The binder, a nanobody, covers a helical surface of an Hpt domain-containing protein from Roseobacteraceae, where leucines and phenylalanines lie among charged and polar side chains. All structures and binding effects described here are calculated and remain to be checked by experiment.

Target sequence: MIDWNRVKILRTELGAENFADVVGLFLDEMETELPKLPHADTQSELVDLLHFLKGGALNLGFAEFSELCRDGETKATGHGPQDVNIRQIVASYHQSRACFVDGLDKIDTD

Starting nanobody: QVQLQESGGGLVQAGGSLRLSCAASGRTSSFFQMGWFRQAPGKEREFVAAIRTFTGSTYDADSVKGRFAISRDNAKNTVYLQMNSLKPEDTAVYYCAAALVLEEYLTVENADYWGQGTQVTVSS

A model of the two together, with the target as the first chain:
Amino acid sequence: MIDWNRVKILRTELGAENFADVVGLFLDEMETELPKLPHADTQSELVDLLHFLKGGALNLGFAEFSELCRDGETKATGHGPQDVNIRQIVASYHQSRACFVDGLDKIDTD
Amino acid sequence: QVQLQESGGGLVQAGGSLRLSCAASGRTSSFFQMGWFRQAPGKEREFVAAIRTFTGSTYDADSVKGRFAISRDNAKNTVYLQMNSLKPEDTAVYYCAAALVLEEYLTVENADYWGQGTQVTVSS
Repeated sequence: MIDWNRVKILRTELGAENFADVVGLFLDEMETELPKLPHADTQSELVDLLHFLKGGALNLGFAEFSELCRDGETKATGHGPQDVNIRQIVASYHQSRACFVDGLDKIDTD
Repeated sequence: QVQLQESGGGLVQAGGSLRLSCAASGRTSSFFQMGWFRQAPGKEREFVAAIRTFTGSTYDADSVKGRFAISRDNAKNTVYLQMNSLKPEDTAVYYCAAALVLEEYLTVENADYWGQGTQVTVSS
């Protein structure tokens, strides 16, 4: 569910003094945008939201959620927005966030 | 939606200077890198310079080293390219790009957003 090697790469790149703030920024931005998914009215809007969420997910190592965002982006582009399982994507975010928060202390002791 | 808008291109004589700007709008707080690419007629788009937004570190292509400098306005989501000692070989369309995902280098392949481009023409 979480790619912890990716999380460690992020921490190394940012340094300890920036890591928590930048993680908080990514979580805040994804949580601002995620509720917009059920209300996206156009193909362009849905594709843009999923592309953005995929990016934040990749940075934080949300491997399962990022794949769902990528698959959703592909479906919205090729088949249209009606083929995207928005409920599944939203549920995956919340599961990933919980797993990430619970596991975050463990990478600090390595 | 994210939009990148370039400005500052134009015609300049060799040896002259230009300053390009790229204003970003929309959800721009999560860009790991912003930078500049250029494309001359009949050539592929090539990297010019980039800035890592969270650390402020910069890097540039060997072909422009010492002549071009990338910078970012901390208060605005605007990136600049100061171009000095311009040569006819610098003639190209210059594109602003931004990447959401942490990678070591900004590339054409990993950039998520692109501007429309601004023409720079350096006459001899």

Numbering is sequential along each chain and follows no antibody scheme. All mutations are in the binder, and each variant is compared with its parent, the best design up to that point.

F54Y+L102Q+D112L+Y113D alters CDR2 and CDR3. Binder F54 lies against target L14, V22, L25 and F26, and L102 against target I9, L10 and E13, while D112 hydrogen-bonds to target H51 and Y113 grazes that area. The predicted effect is strongly negative. No reliable binding mode emerges, possibly because polar groups enter nonpolar contacts while a hydrogen-bonding side chain is removed.

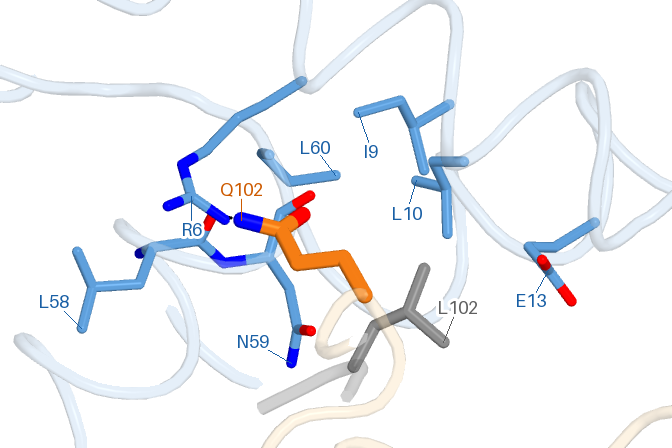
L102Q is shown near target R6, I9, L10 and E13, with the old side chain gray, the new one orange and the target blue. Only one of the repeated predictions is pictured each time, with dashes for its possible hydrogen bonds; the text follows the consensus of the predictions, so the two can differ.

T55V+S57K changes two CDR2 residues: T55 brushes target E13, and S57 has no lasting contact. The pair is predicted to be advantageous and is carried forward. V55 lightly touches target E13 and L14, binder R52 now meets that glutamate, and K57 stays free. A more nonpolar surface beside the leucine may help, although neither mutation is tested alone.

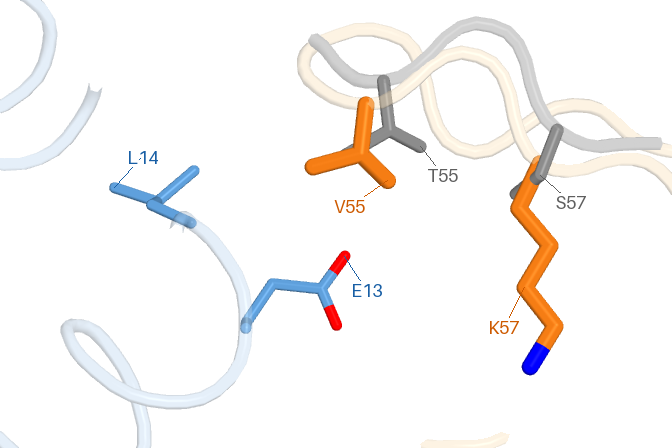
T55V and S57K are shown with target E13 and L14.

In T28K+L100I+V101W+Y113V, the main contacts affected are those of L100 with target F52, G55 and N59, and of V101 with target G55 and L58. The variant is strongly disfavored by the calculation and cannot be placed with confidence. Tryptophan may be too large here, or the branching of isoleucine may disturb CDR3.

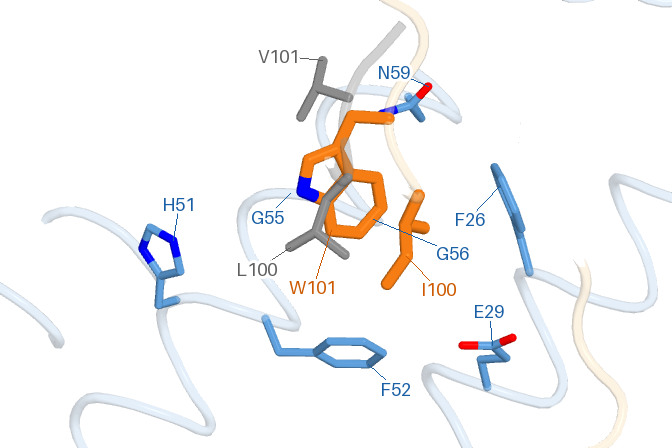
V101W and L100I appear near target H51, F52, G55 and N59.

S30T adds a methyl group to a CDR1 serine that touches target F26 and hydrogen-bonds to target E29. The predicted effect is positive, and this variant becomes the parent. T30 rests against target L25, F26 and E29. The broader packing apparently outweighs the loss of the hydrogen bond and of the contact between binder L100 and target G55.

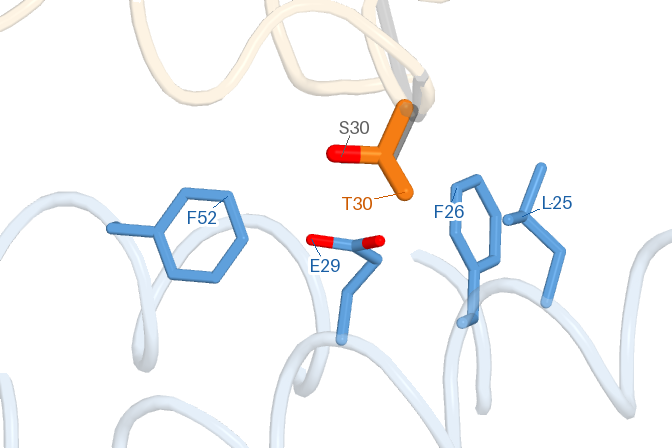
S30T is drawn with target L25, F26, E29 and F52.

R27F+R52N+V55H+D112N spans all three loops. R27 forms salt bridges with target E33 and D48, and R52 with target E13; V55 touches target E13 and L14, and D112 engages target H51. The combination is predicted to be severely damaging. The complex is poorly defined, plausibly because both arginines are removed from their acidic partners.

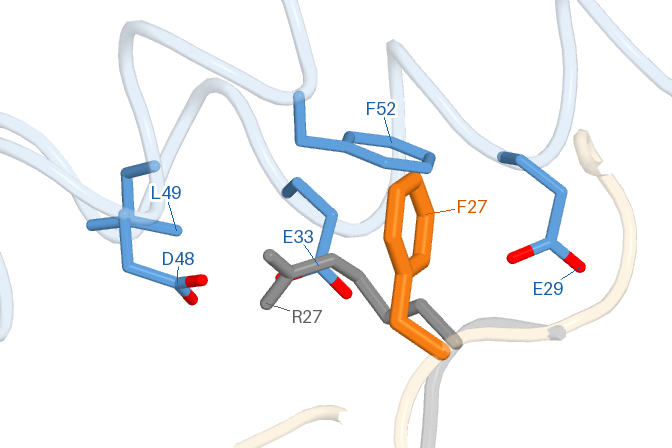
R27F is overlaid on the parent's pose beside target E33, D48 and F52.

R27N+T30K+F32I+V55F replaces the salt-bridging R27, the packing residues T30 and V55, and CDR1 F32, which contacts target L10, L14, F26 and N59. The calculation strongly disfavors it and finds no dependable arrangement. Lost charge pairing and lost aromatic surface are both possible causes.

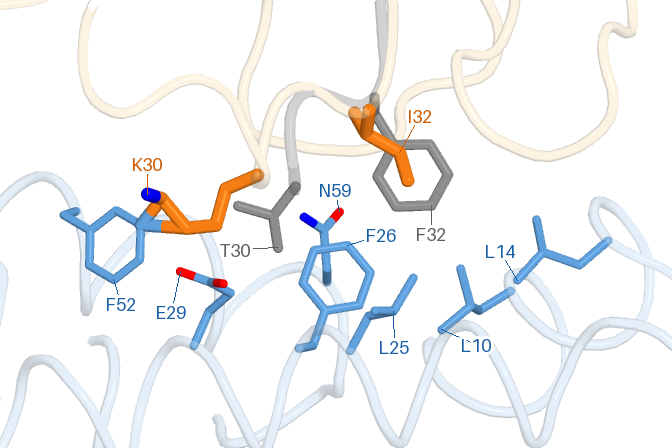
T30K and F32I are shown among target L10, L14, F26 and E29.

F32W+F54Y+V101F+L102F enlarges four nonpolar residues that together cover target side chains including L10, L14, F26 and L58. The predicted effect is strongly negative. Y54 keeps its partners and F101 reaches target R6, L58 and N59, but W32 loses target F26 and N59, and F102 loses target I9, L10 and the backbone hydrogen bond to target R6. Binder T30, R52 and V55 also shed contacts, suggesting that the added bulk prevents a close fit.

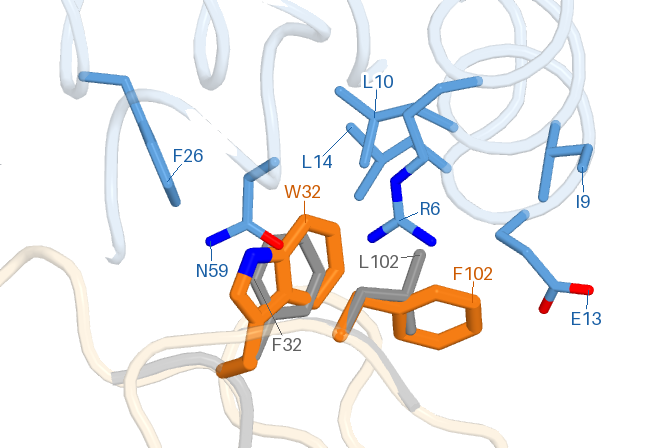
L102F and F32W appear with target R6, L10, E13 and L14.

F32L+F54L+L100G+L102I replaces both rings facing target L14 and F26, along with the leucines whose backbones hydrogen-bond to target N59. It is predicted to be highly damaging, and its contacts cannot be assigned reliably. The smaller side chains probably leave hydrophobic surface uncovered, and glycine may loosen CDR3.

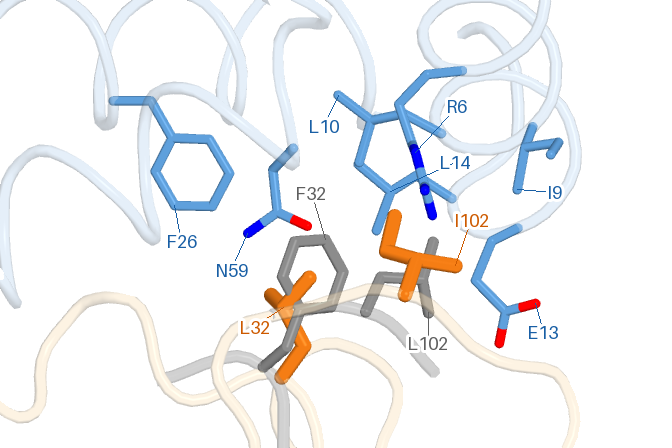
L102I and F32L are drawn near target I9, L10, L14 and F26.

S29K+E104P changes CDR1 S29, which touches target L25 and hydrogen-bonds to target E29, and CDR3 E104, which has no regular partner. The pair is predicted to be tolerated, without clear gain, so the parent stays. K29 lies along the same two target residues, perhaps trading the hydrogen bond for packing of similar worth, and P104 remains out of contact.

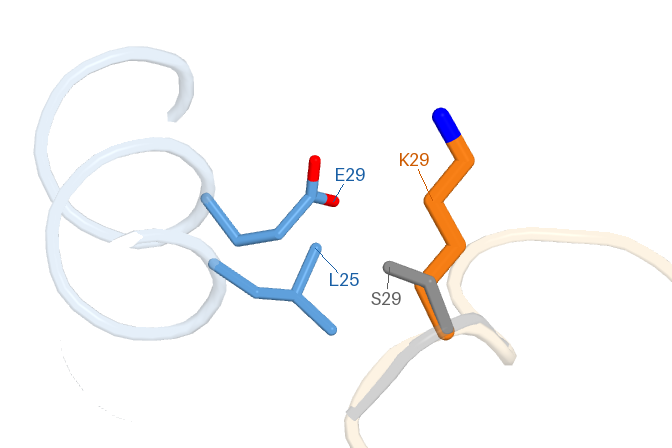
S29K is shown beside target L25 and E29.

R52H+V55N+V101Q+Y113F affects the salt bridge to target E13, the valines against target L14 and L58, and a tyrosine at the interface edge. The variant is heavily disfavored by the calculation, with no well-defined complex. Losing the charge pair or placing amides against leucines could each contribute.

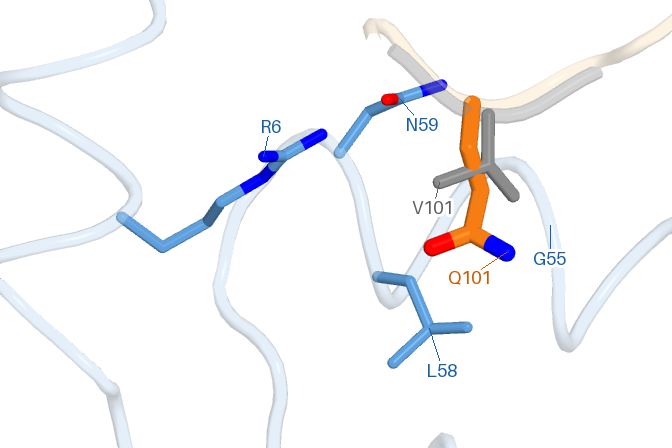
V101Q appears with target R6, G55, L58 and N59.

S29R+V55Y+L100F+Y113R substitutes residues that meet target E29, L14, F52 and, faintly, H51, respectively. Its predicted effect is strongly negative. Crowding by three enlarged side chains is plausible, but the modelled geometry is too uncertain to show it.

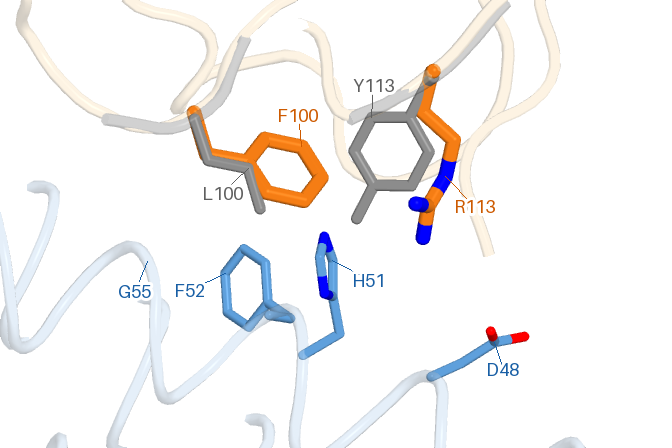
L100F and Y113R are drawn with target D48, H51, F52 and G55.

F31L replaces a CDR1 ring that makes no persistent target contact. It is predicted to be tolerated but offers no clear benefit and is not kept. L31 also stays off the target, which likely explains the neutral result. Elsewhere, binder Q1, F32 and L100 gain contacts with target D48, E13 and H51, respectively, while binder L102 loses target I9.

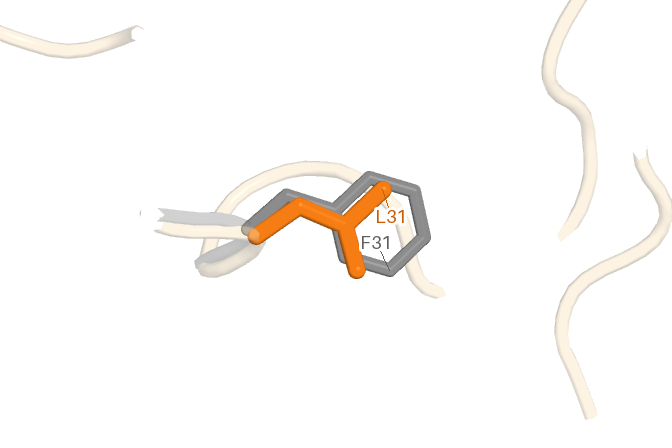
F31L is shown with no target residue close enough to draw.

V55M+L100Q+L102R+D112N changes the valine beside target L14 and the CDR3 residues contacting target F52, L10 and H51. The set is predicted to be very damaging and yields no trustworthy binding mode. Exchanging two interface leucines for polar or charged residues is a likely contributor.

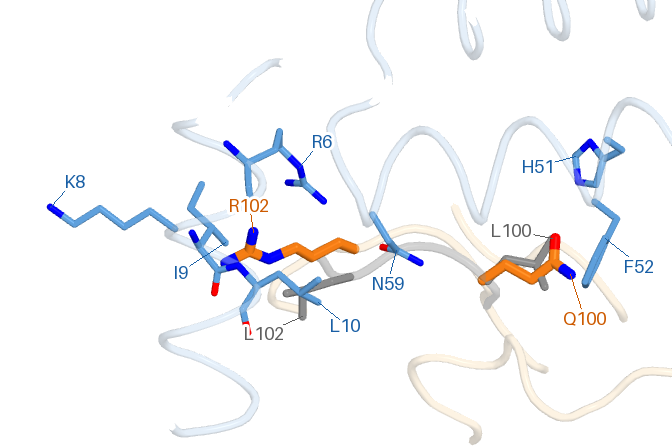
L102R and L100Q are overlaid on the parent's pose near target I9, L10, F52 and N59.

S29K+Q33D+G56D+E104P revisits the serine facing target L25 and E29, together with three residues lacking stable contacts. It is favored by the calculation, and all four mutations pass into the new parent. K29 now forms a salt bridge with target E29, binder V55 loses target E13, and D33, D56 and P104 stay off the target. Because S29K+E104P alone is neutral, the gain seems to need one or both aspartates, perhaps acting indirectly through loop shape or charge balance.

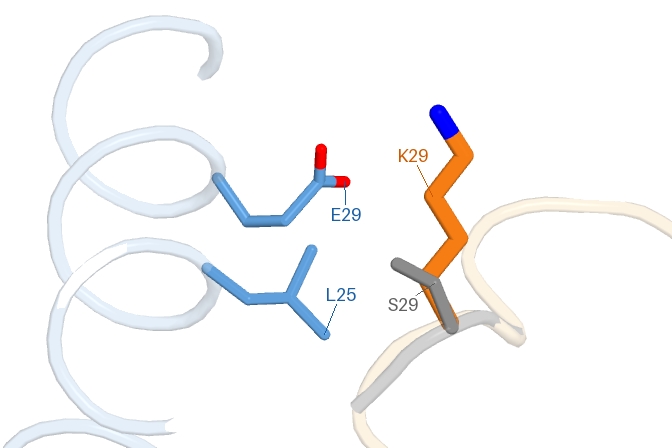
S29K is drawn against target L25 and E29.

D112E lengthens by one carbon the CDR3 side chain that hydrogen-bonds to target H51. The predicted effect is strongly negative. E112 only skims the histidine, binder K29 loses its packing, and binder R27 gives up its salt bridge to target D48 and approaches target L49 and the like-charged K36. Side-chain length therefore appears to matter even when charge is conserved.

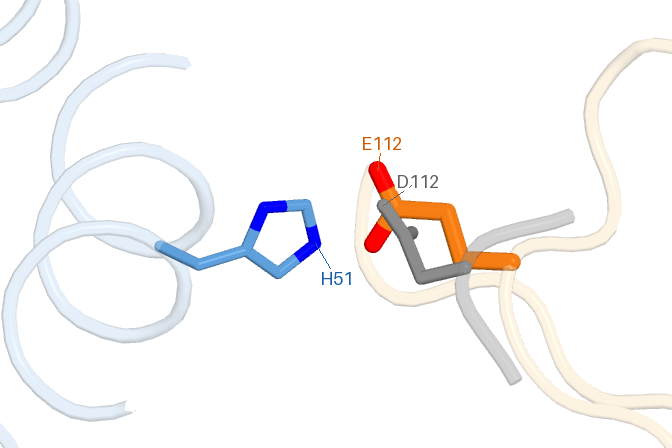
D112E is shown next to target H51.

L102K puts a charge in place of the leucine lying on target I9, L10 and E13. It is predicted to be damaging. K102 keeps the backbone hydrogen bonds to target R6 and N59 and still touches target E13, but forms no salt bridge and leaves target I9 and L10. The lost hydrophobic packing is the probable cost.

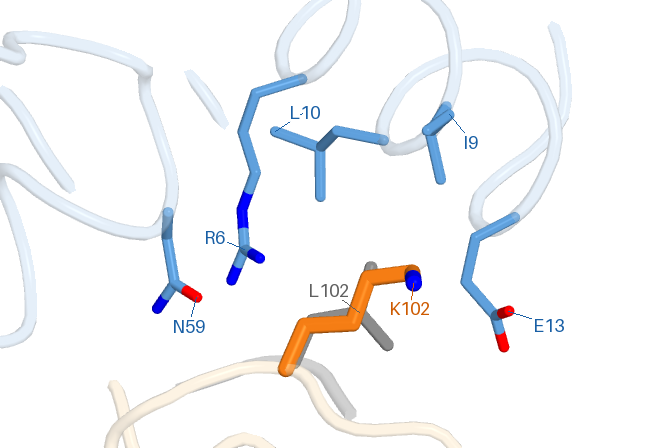
L102K appears among target R6, I9, L10, E13 and N59.

R27I+R52N+V55Y+V101L replaces the arginines paired with target E33, D48 and E13, and the valines on target L14 and L58. The calculation strongly disfavors the variant and leaves its placement unresolved. Removal of the salt bridges may be responsible, though the larger side chains could also interfere.

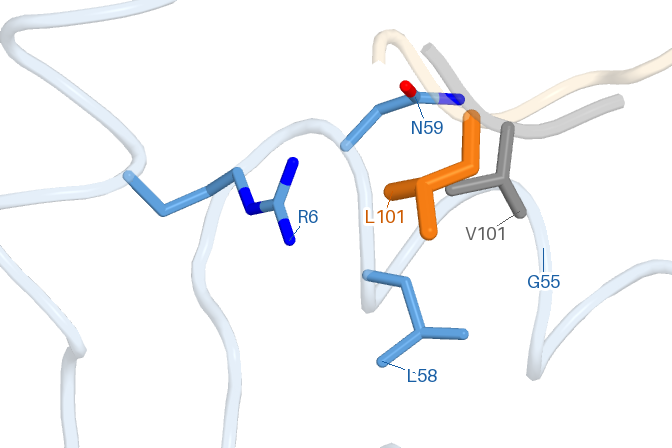
V101L is drawn near target R6, G55, L58 and N59.

R27Y changes only the CDR1 arginine that bridges target E33 and D48 and leans on target F52. It is predicted to be severely damaging. Y27 retains just a contact with target E33, and binder K29 and V55 lose packing as well. A neutral ring cannot replace the salt bridges, which seem to help position the wider interface.

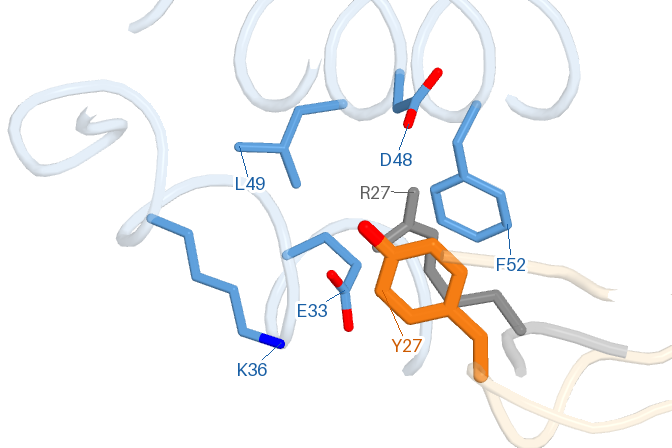
R27Y is shown with target E33, K36, D48 and F52.

F54V shrinks the CDR2 side chain seated among target L14, V22, L25 and F26. The predicted effect is strongly negative. V54 scarcely reaches target L14 and misses the others. Binder T30 gains a hydrogen bond to target E29, but binder K29 loses packing and R27 nears the positively charged target K36. Valine is presumably too short to fill this hydrophobic site.

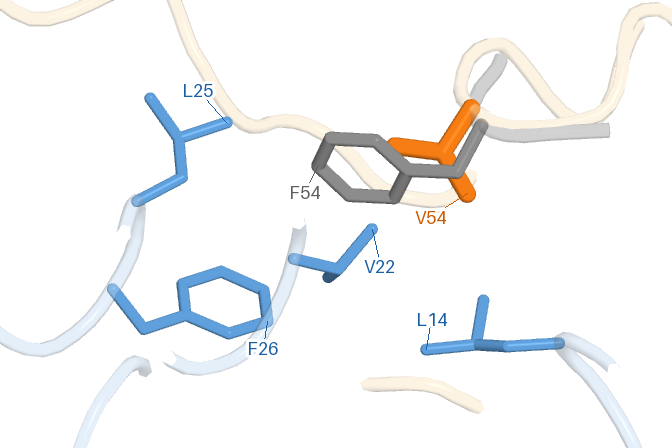
F54V appears with target L14, V22, L25 and F26.

The best design overall carries S29K+S30T+Q33D+T55V+G56D+S57K+E104P. It is strongly favored over the starting nanobody by the calculation, and its interface is modelled with confidence.

Final sequence: QVQLQESGGGLVQAGGSLRLSCAASGRTKTFFDMGWFRQAPGKEREFVAAIRTFVDKTYDADSVKGRFAISRDNAKNTVYLQMNSLKPEDTAVYYCAAALVLEPYLTVENADYWGQGTQVTVSS

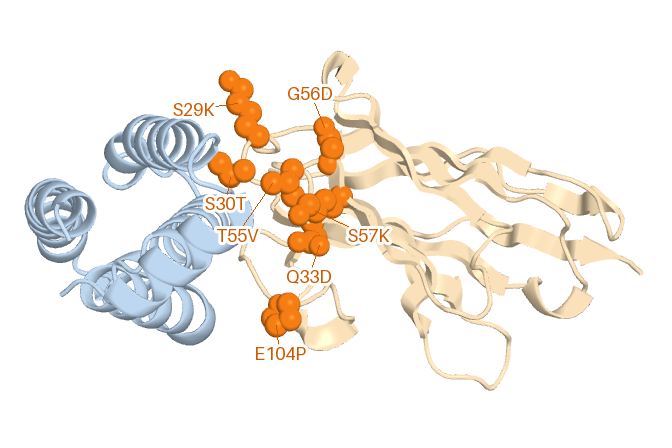
The final complex is shown with the target pale blue, the binder pale orange and the side chains that differ from the start as orange spheres.

For this target, the predictions favor closely fitted hydrophobic contacts bordered by specific polar ones. Single mutations give the clearest guidance: binder position 27 prefers arginine for target E33 and D48, position 54 phenylalanine for the patch around target V22 and F26, position 102 leucine for target I9 and L10, and position 112 the short aspartate for target H51. Threonine is preferred to serine at binder position 30. Binder F32, L100 and V101 extend the nonpolar contact and R52 pairs with target E13, although these are changed only in combinations. Binder V55 and K29 likewise have support only alongside their companion mutations. The predictions argue against removing the arginine salt bridges, shrinking binder F54, lengthening D112, placing a charge at L102, or enlarging several packed side chains at once.